# Fitting a minibinder to a cyclophilin-like domain

How does a small helical protein grip a surface where aromatic rings, acidic side chains and exposed backbone lie close together? Rings favor being covered, while charged and polar groups need new partners when they lose their water. This is the chemical problem posed by the target, a bacterial cyclophilin-like domain-containing protein.

Target sequence: MQITVSTNGVSIAYELNDSTASKELYAQLPMTIEVEDYGGLEKIFYPPNKLATSDTPLVKKANVGTLAYYAPWGDVVMFYKGFGSASGLYELGHAVSGADQITSLSGTIQIEKSGD

Starting binder, 67 residues: VKARYSPAERREAMARLGLEILRDYRNGKTEDFPNDAFYFKRRVEADPDLAENAFFQSLLERMERLQ

Predicted starting complex, target first:
């Protein structure tokens, strides 16, 4: 499963793992949604429906381009700096292209199944 | 379970997580604690509803003392 995050000439492609959370995210696409920046590490958005994490791996080490889900808040996390692991932070996938553009995401973004 | 958490639901979920982090530390899961405390603190401080709440302030102080 691959998704594309885009706005105003910025484009990032993510490869999703096969976890329940990743499948639930994929099933909600396409979406047009607001992105927020937090703490100089990440851009976040809130999918319309929360993701189930029962079989979803915890992030072992967040890197530039890691895609994750923070279950206590219910937001998808697009890391643009390295960090590590944290309780409540589940791995969805990783960037396969455009990771250097994540910091440029702002305002309204489009998230689509790749190849649509 | 359909929309994002209300403020009260976020507080409950974060309270539960913070207590789990501290419990896991007391049960010997200490290697991950510095990162857990760091990320938990960032999320608490990013939300005024949590940051200004005395319970969360107490949780952050407890995590700081254990480091």
């Amino acid at each position: 499963m691959q998704i594309t995050v885009s706005t105003n000439g910025v484009s990032i492609a993510y490869e999703l793992n096969d976890s329940t959370a990743s499948k639930e995210l994929y099933a909600q696409l396409p979406m047009t949604i607001e992105v927020e920046d937090y703490g100089g590490l990440e851009k976040i958005f809130y999918p319309p429906n929360k993701l189930a994490t029962s079989d979803t791996p915890l992030v072992k080490k967040a890197n530039v381009g890691t895609l994750a889900y923070y279950a206590p808040w219910g937001d998808v996390v697009m890391f643009y700096k390295g960090f590590g692991s944290a309780s409540g932070l589940y791995e969805l996938g990783h960037a396969v292209s455009g990771a250097d553009q994540i910091t440029s995401l702002s305002g309204t973004i489009q998230i689509e199944k790749s190849g649509d | 379970v359909k929309a994002r958490y209300s403020p009260a639901e976020r507080r409950e979920a974060m309270a539960r997580l913070g207590l789990e982090i501290l419990r896991d530390y007391r049960n010997g899961k200490t290697e991950d604690f510095p990162n857990d405390a760091f990320y938990f603190k960032r999320r608490v401080e990013a939300d005024p509803d949590l940051a200004e709440n005395a319970f969360f302030q107490s949780l952050l102080e407890r995590m700081e003392r254990l480091q």

Every structure and outcome here reflects a computational prediction of the interface, and none comes from a laboratory measurement. Each mutant is made from the parent sequence, meaning the best design so far, and replaces it only if predicted to bind better.

## The helices facing target W73 and E42

Problem 1. Binder R10, in helix 1, hydrogen-bonds to target Y46 and lies against target W73. State how R10->G alters the interaction with the target.

Solution. The predicted interaction is diminished. Glycine only grazes target P72. Losing the arginine contacts probably matters, and glycine may also loosen the helix.

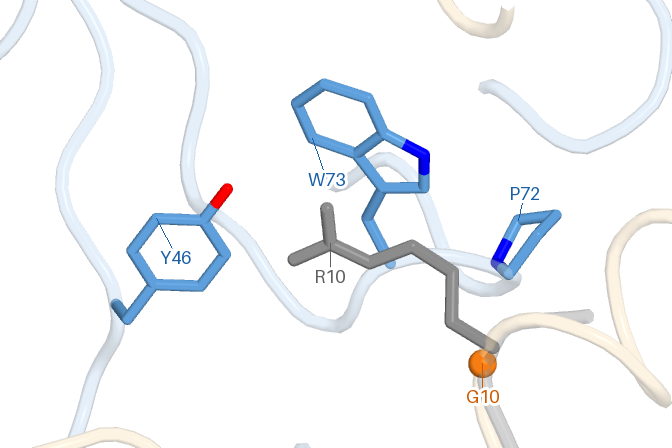
R10->G, with the old side chain in gray, the new residue in orange and target Y46, P72 and W73 in blue. In every panel, a dashed line is a polar contact in that particular model; the text counts only contacts that most of the models share.

Problem 2. Binder R43, in helix 2, forms salt bridges with target E42 and D75 and rests against target Y70 and W73. Does R43->W make a better binder?

Solution. No, it is predicted to make a far worse one. The mutant cannot be placed reliably on the target. A likely reason is that tryptophan offers the acidic residues no positive charge.

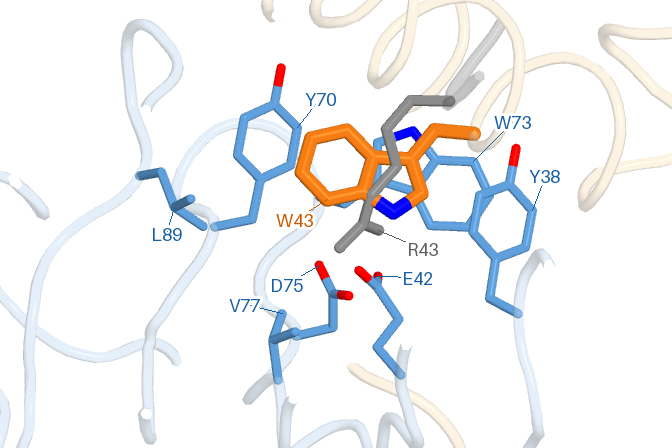
R43->W, shown with target E42, Y70, W73 and D75.

Problem 3. Binder R42, in helix 2, hydrogen-bonds to the backbone of target Y38, touches target L41 and forms a salt bridge with target E42. Imagine a mutant differing only by R42->H. How would its affinity compare?

Solution. Its predicted affinity is higher, and it becomes the parent sequence. Histidine nestles against target Y38, G39, L41 and E42 and hydrogen-bonds to that glutamate. Elsewhere, the backbone of binder K2 gains a hydrogen bond to target N49. A compact polar ring seems to fit well enough to outweigh the lost salt bridge.

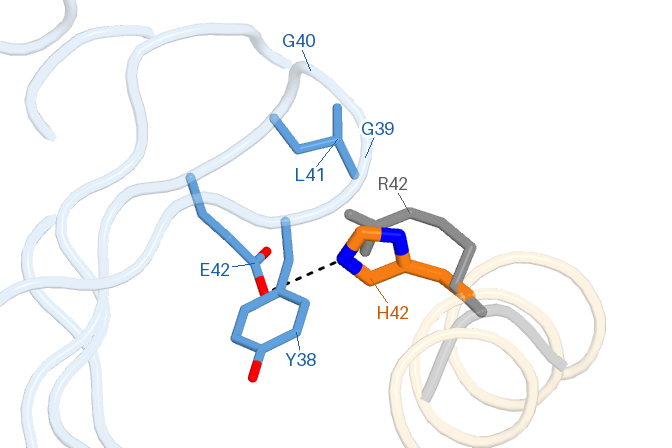
R42->H, shown with target Y38, G39, L41 and E42.

## The binder's N-terminal loop and the target's serine-rich loop

Problem 4. Binder R4, in the N-terminal loop, leans on target Y46, while binder N35, in helix 2, skims target G84 and S85. After R4->K and N35->S, does the binder attach better?

Solution. Yes, it is predicted to attach far better, and both substitutions carry forward. Binder S35 sits against target G84 and hydrogen-bonds to the backbone of target G84 and S85, while binder K4 only brushes target K50. Binder D36 also settles against target S87. The serine's bonds plausibly explain the gain, but neither substitution is tested alone.

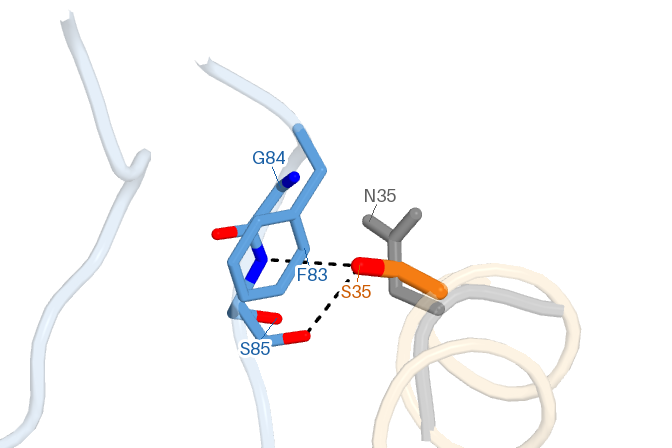
N35->S, shown with target F83, G84 and S85.

Problem 5. In the binder's loop, V1 touches target P48, and Y5 touches target K50, P72 and W73. Binder A46, in helix 2, meets target Y38. How do V1->Q, Y5->L and A46->G affect the thermodynamic favorability of binding?

Solution. It goes up in the prediction, and this mutant becomes the parent sequence. Binder Q1 has no lasting contact, L5 retains target W73, and G46 scarcely reaches target Y38. Binder K4 gains a salt bridge with target E36, and binder R43 gains packing and a backbone hydrogen bond with target Y38, although helix 1 loses contacts with target Y46 and P72. Smaller side chains may let the binder reseat itself, but the credit cannot be divided.

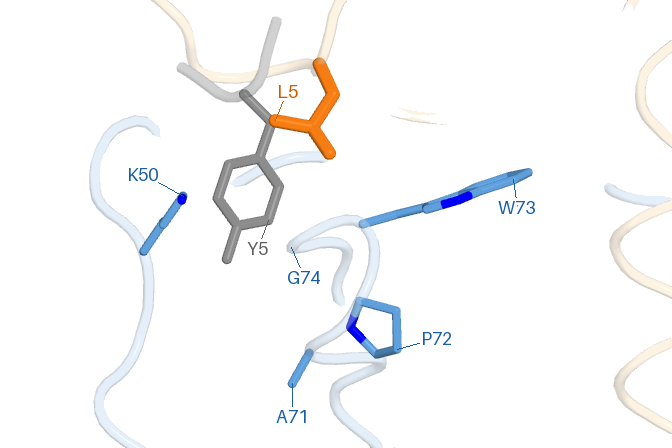
Y5->L, shown with target K50, P72 and W73.

Problem 6. Binder D36, in helix 2, lies against target A86 and S87, hydrogen-bonding to that serine's backbone and side chain. State how D36->E alters the interaction.

Solution. The modelled interaction is diminished. Glutamate keeps the local contacts, but binder K4 loses its salt bridge with target E36, and binder D47 its backbone hydrogen bond to target Y38. Accommodating a longer side chain may shift the whole binder.

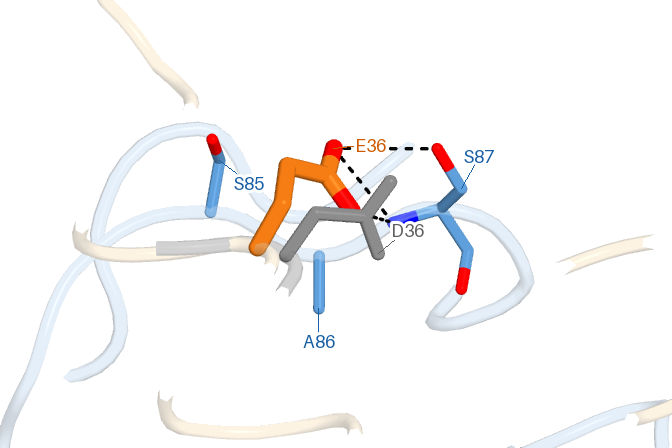
D36->E, shown with target S85, A86 and S87.

## Helix 2 across the target's strands

Problem 7. Binder K4 pairs with target E36 and touches target Y46. Binder R43 bridges target E42 and D75 amid target Y38, Y70 and W73. Do K4->L and R43->N make a better binder?

Solution. No, the prediction is for a far worse one. No dependable bound arrangement emerges. Both substitutions remove positive charges facing target acids, which probably contributes, though their separate costs are unknown.

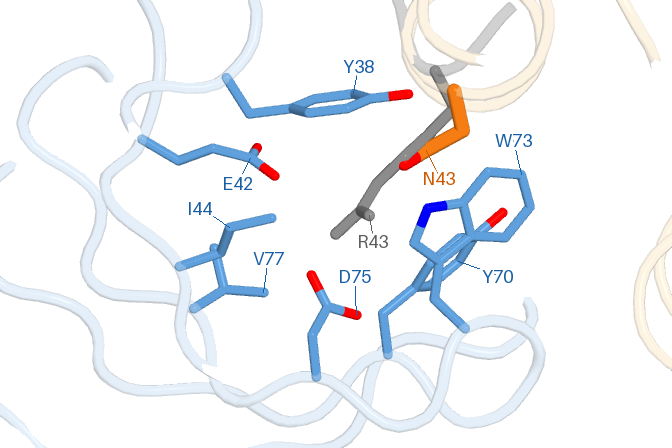
R43->N, shown with target Y38, E42, Y70, W73 and D75.

Problem 8. Binder Y39, in helix 2, sits among target L41, Y70, F79, F83, A86 and L89, and binder H42 lies along target Y38, G39 and L41. Both touch and hydrogen-bond to target E42. How would affinity compare after Y39->K and H42->R?

Solution. Predicted affinity is far lower than that of the parent sequence. The binder's placement becomes uncertain. Lysine probably suits the largely hydrophobic pocket poorly, and restoring arginine undoes an earlier gain, so both may contribute.

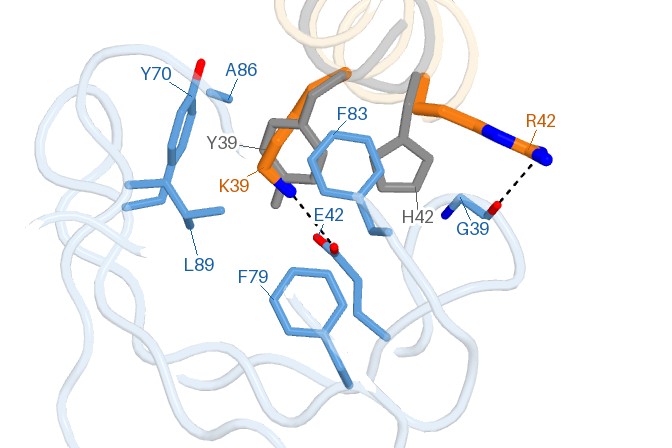
Y39->K and H42->R, shown with target G39, E42, Y70, F79 and F83.

Problem 9. Binder Y39 fills that same pocket and hydrogen-bonds to target E42. After Y39->R alone, does the binder attach better?

Solution. No, it is expected to attach far less well. Again there is no trustworthy placement. Arginine could in principle pair with target E42, but charge apparently cannot replace an aromatic ring among these nonpolar neighbors.

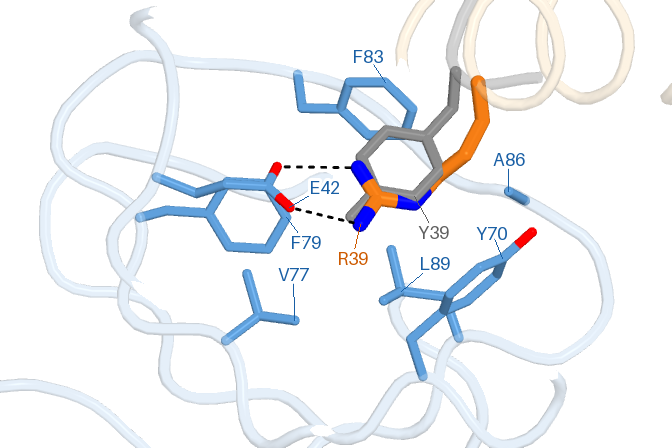
Y39->R, shown with target E42, Y70, F79, F83 and L89.

Problem 10. Binder H42 covers target Y38, G39 and L41 and hydrogen-bonds to target E42. How does H42->N affect the favorability of binding?

Solution. The computed favorability goes down. Asparagine retains target G39 and L41 but loses target Y38 and E42. Although polar, it seems too small to span the surface that the ring covers.

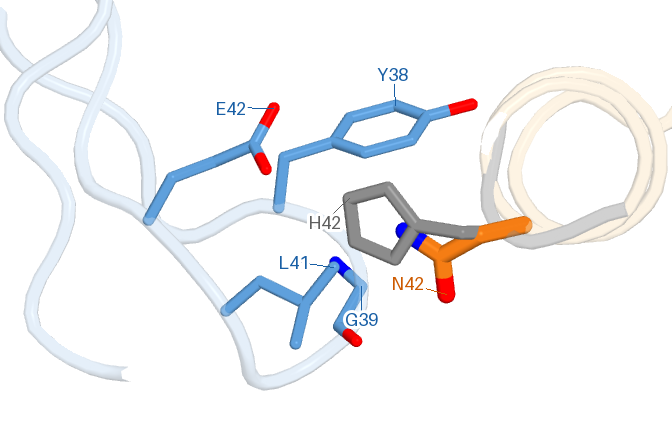
H42->N, shown with target Y38, G39, L41 and E42.

## The target loops around S87 and P48

Problem 11. Binder D36 touches target A86 and hydrogen-bonds to target S87. State how D36->P alters the interaction.

Solution. The predicted interaction is greatly diminished. The complex has no well-defined arrangement. Proline cannot reproduce the carboxylate's hydrogen bonds and may also distort helix 2.

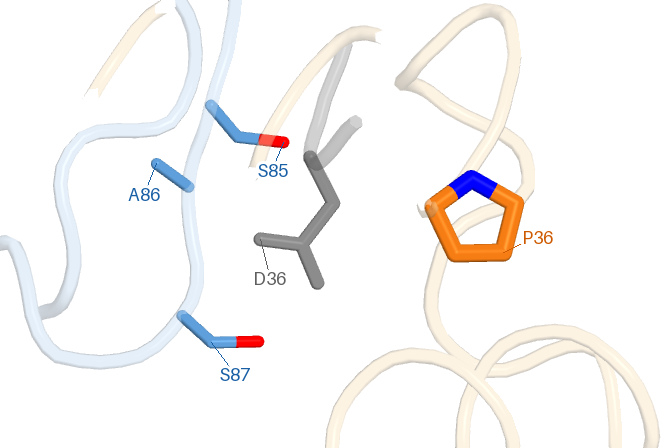
D36->P laid onto the parent's pose, with target S85, A86 and S87.

Problem 12. Binder loop residue A3 rests on target P48. Binder I21, in helix 1, and D32, in helix 2, just reach target S87 and S85, respectively. Do A3->E, I21->V and D32->T make a better binder?

Solution. No, a worse one is predicted. Binder E3 meets target Y46 and P48, while binder V21 and T32 remain marginal. Binder R10 regains its hydrogen bond to target Y46, but binder D36 loses its packing against target A86 and S87. That loosening may matter, though no single substitution can be blamed.

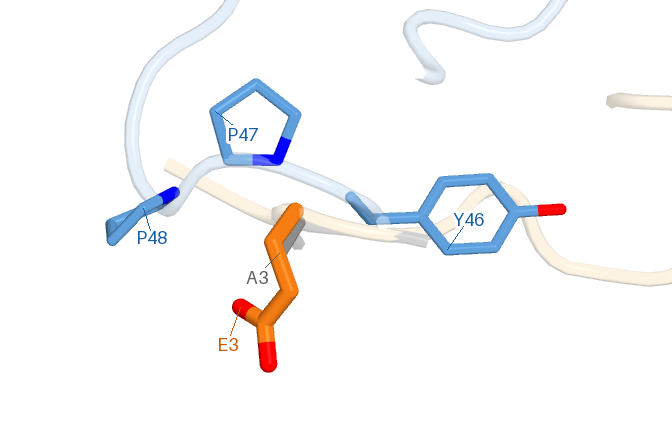
A3->E, shown with target Y46, P47 and P48.

## From target Y38 across to S87

Problem 13. Binder H42 contacts target Y38, G39 and L41 and hydrogen-bonds to target E42. Imagine a mutant differing only by H42->M. How would its affinity compare?

Solution. Its modelled affinity is lower. Methionine retains target Y38, G39 and L41, and its backbone hydrogen-bonds to that tyrosine, but contact with target E42 disappears. Taken with arginine and asparagine, this suggests that the position needs both broad packing and a polar partner for the glutamate.

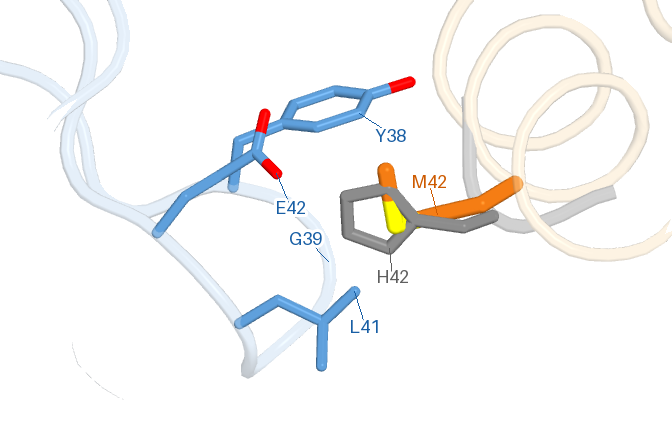
H42->M, shown with target Y38, G39, L41 and E42.

Problem 14. In the present parent sequence, binder R43 contacts target Y38, Y70 and W73 and pairs with target E42 and D75. After R43->W in this background, does the binder attach better?

Solution. No, it is predicted to attach far less well. This time tryptophan has a defined position, against target Y38, I44, Y70, W73 and D75, but the salt bridges are gone. Extra packing apparently cannot repay leaving the acids without a countercharge.

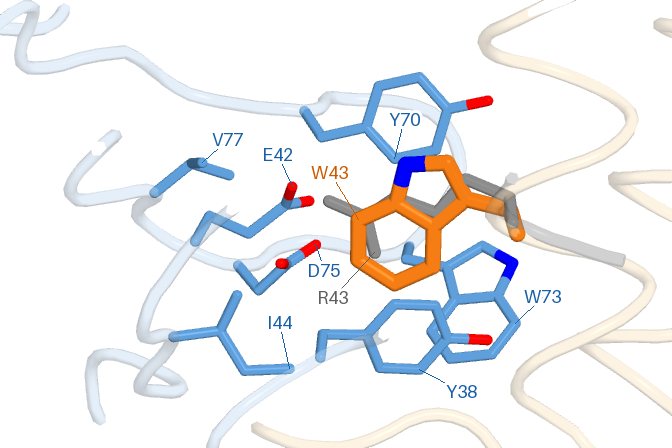
R43->W, shown with target Y38, E42, I44, Y70, W73 and D75.

Problem 15. Binder L17, in helix 1, touches target S87. Binder D36 hydrogen-bonds to that serine's backbone and side chain and touches target A86. How do L17->M and D36->R affect the favorability of binding?

Solution. It is predicted to go down. Binder M17 adds contact with target P72, but binder R36 keeps only the hydrogen bond to the side chain of target S87. Losing aspartate's close fit is a plausible cause, although methionine's effect is not isolated.

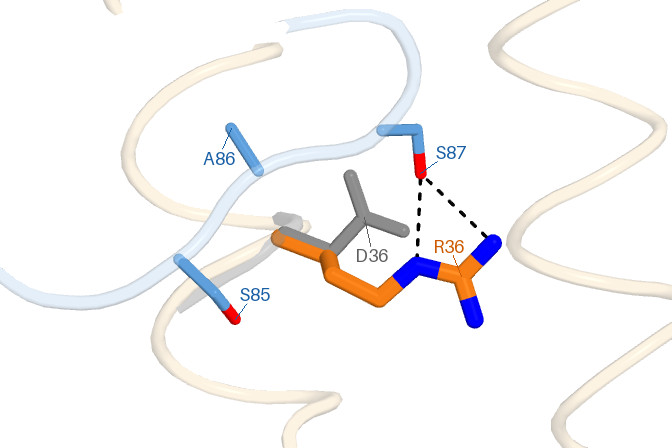
D36->R, shown with target S85, A86 and S87.

Problem 16. Binder R43 reaches past target Y38, Y70 and W73 to pair with target E42 and D75. State how R43->H alters the interaction.

Solution. The computed interaction is diminished. Histidine keeps the aromatic neighbors and the backbone hydrogen bond to target Y38, but forms no salt bridge. It is shorter and usually neutral, which again suggests a need for reach and positive charge.

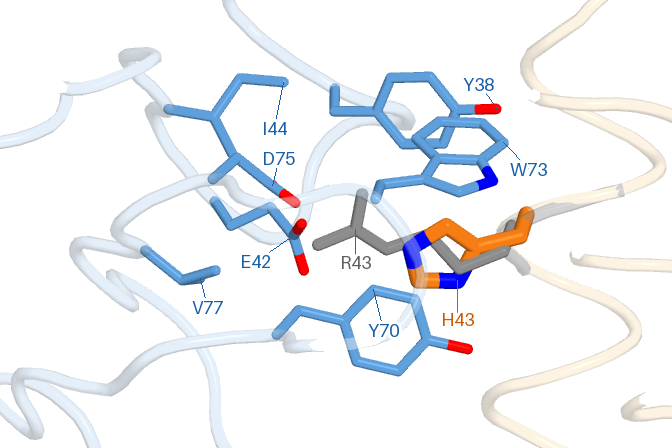
R43->H, shown with target Y38, E42, Y70, W73 and D75.

## The rim near target W73, F83 and Y46

Problem 17. Binder L5 and the helix 3 residue L50 both lie against target W73. The backbone of binder loop residue D47 hydrogen-bonds to target Y38. Do L5->A, D47->N and L50->I make a better binder?

Solution. No, they are predicted to make a far worse one. Binder A5 still meets target W73, binder N47 touches that ring in place of bonding to target Y38, and binder I50 hardly reaches it. Poorer coverage of the tryptophan and the lost bond may both contribute.

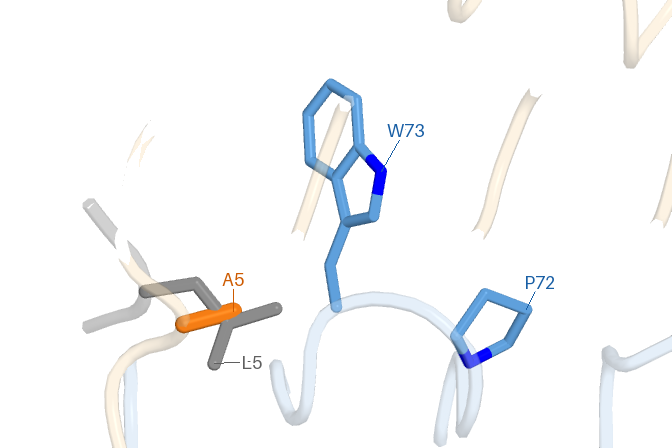
L5->A, shown with target P72 and W73.

Problem 18. Binder R10 rests on target W73. In helix 2, binder D32 grazes target S85, and binder F38 meets target F83. How would affinity compare after R10->Y, D32->M and F38->M?

Solution. Expected affinity is far lower. Binder Y10 and M38 keep the same partners, and binder M32 spreads over target S85, A86 and S87. Target W73 loses binder L5 but gains binder D47. These contacts do not explain so large a decline.

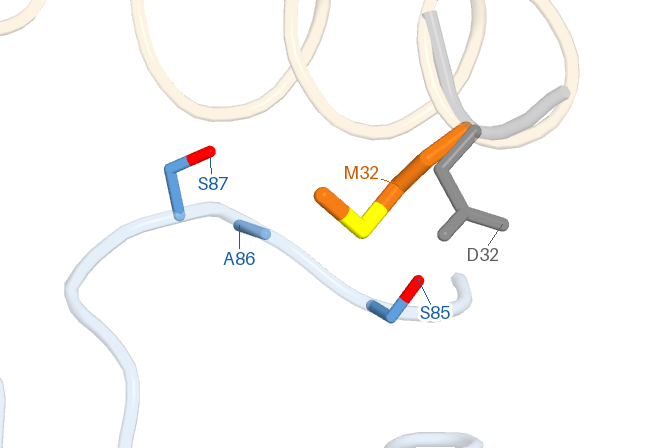
D32->M, shown with target S85, A86 and S87.

Problem 19. Binder A3 sits against target P48, while binder K4 pairs with target E36 and touches target Y46. After A3->I and K4->R, does the binder attach better?

Solution. No, it is predicted to attach less well. Arginine preserves lysine's contacts, whereas isoleucine only skims target Y46, P47 and P48. The branched side chain may fit less snugly, but the two effects cannot be separated.

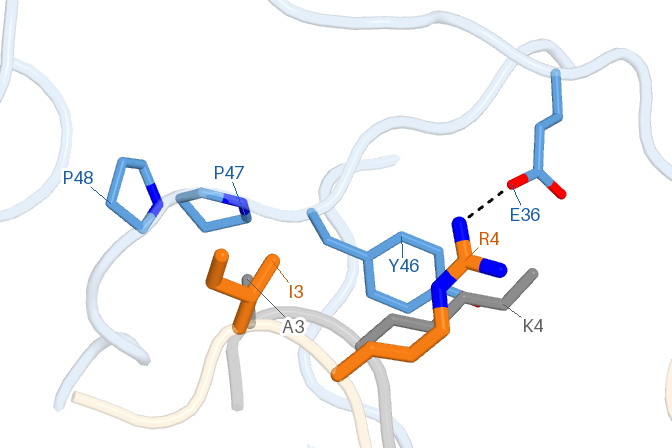
A3->I and K4->R, shown with target E36, Y46, P47 and P48.

## The whole interface

The best predicted design is the mutant from Problem 5. It carries V1->Q, R4->K, Y5->L, N35->S, R42->H and A46->G, has a confidently modelled interface, and is predicted to bind far better than the starting binder.

Final sequence: QKAKLSPAERREAMARLGLEILRDYRNGKTEDFPSDAFYFKHRVEGDPDLAENAFFQSLLERMERLQ

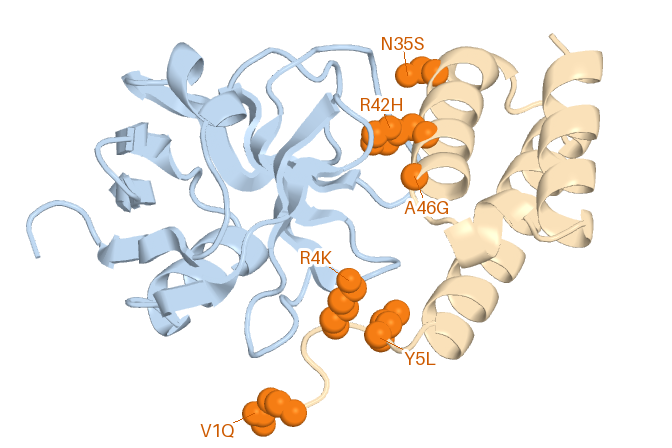
The final complex, with the target in pale blue, the binder in pale orange and side chains that differ from the start as orange spheres.

The predictions favor an interface carried by binder helix 2. Position 39 calls for a tyrosine, whose ring fills the hydrophobic pocket while its hydroxyl bonds to target E42. Position 43 calls for an arginine, long enough to lie among aromatic rings and pair with target E42 and D75. At position 42, histidine combines packing and hydrogen bonding better than arginine, asparagine or methionine. Short polar side chains suit the target's serine-rich loop: aspartate at binder position 36 and, on less direct evidence, serine at 35.

Around this core, the favored design places binder A3 against target P48, binder K4 beside target E36, and binder L5, R10, M14 and L50 around target W73, though only R10 among these is tested alone. The predictions argue against glycine at binder position 10, a longer side chain or proline at 36, a positive charge in place of the ring at 39, and a neutral residue at 43, even one that touches more of the target.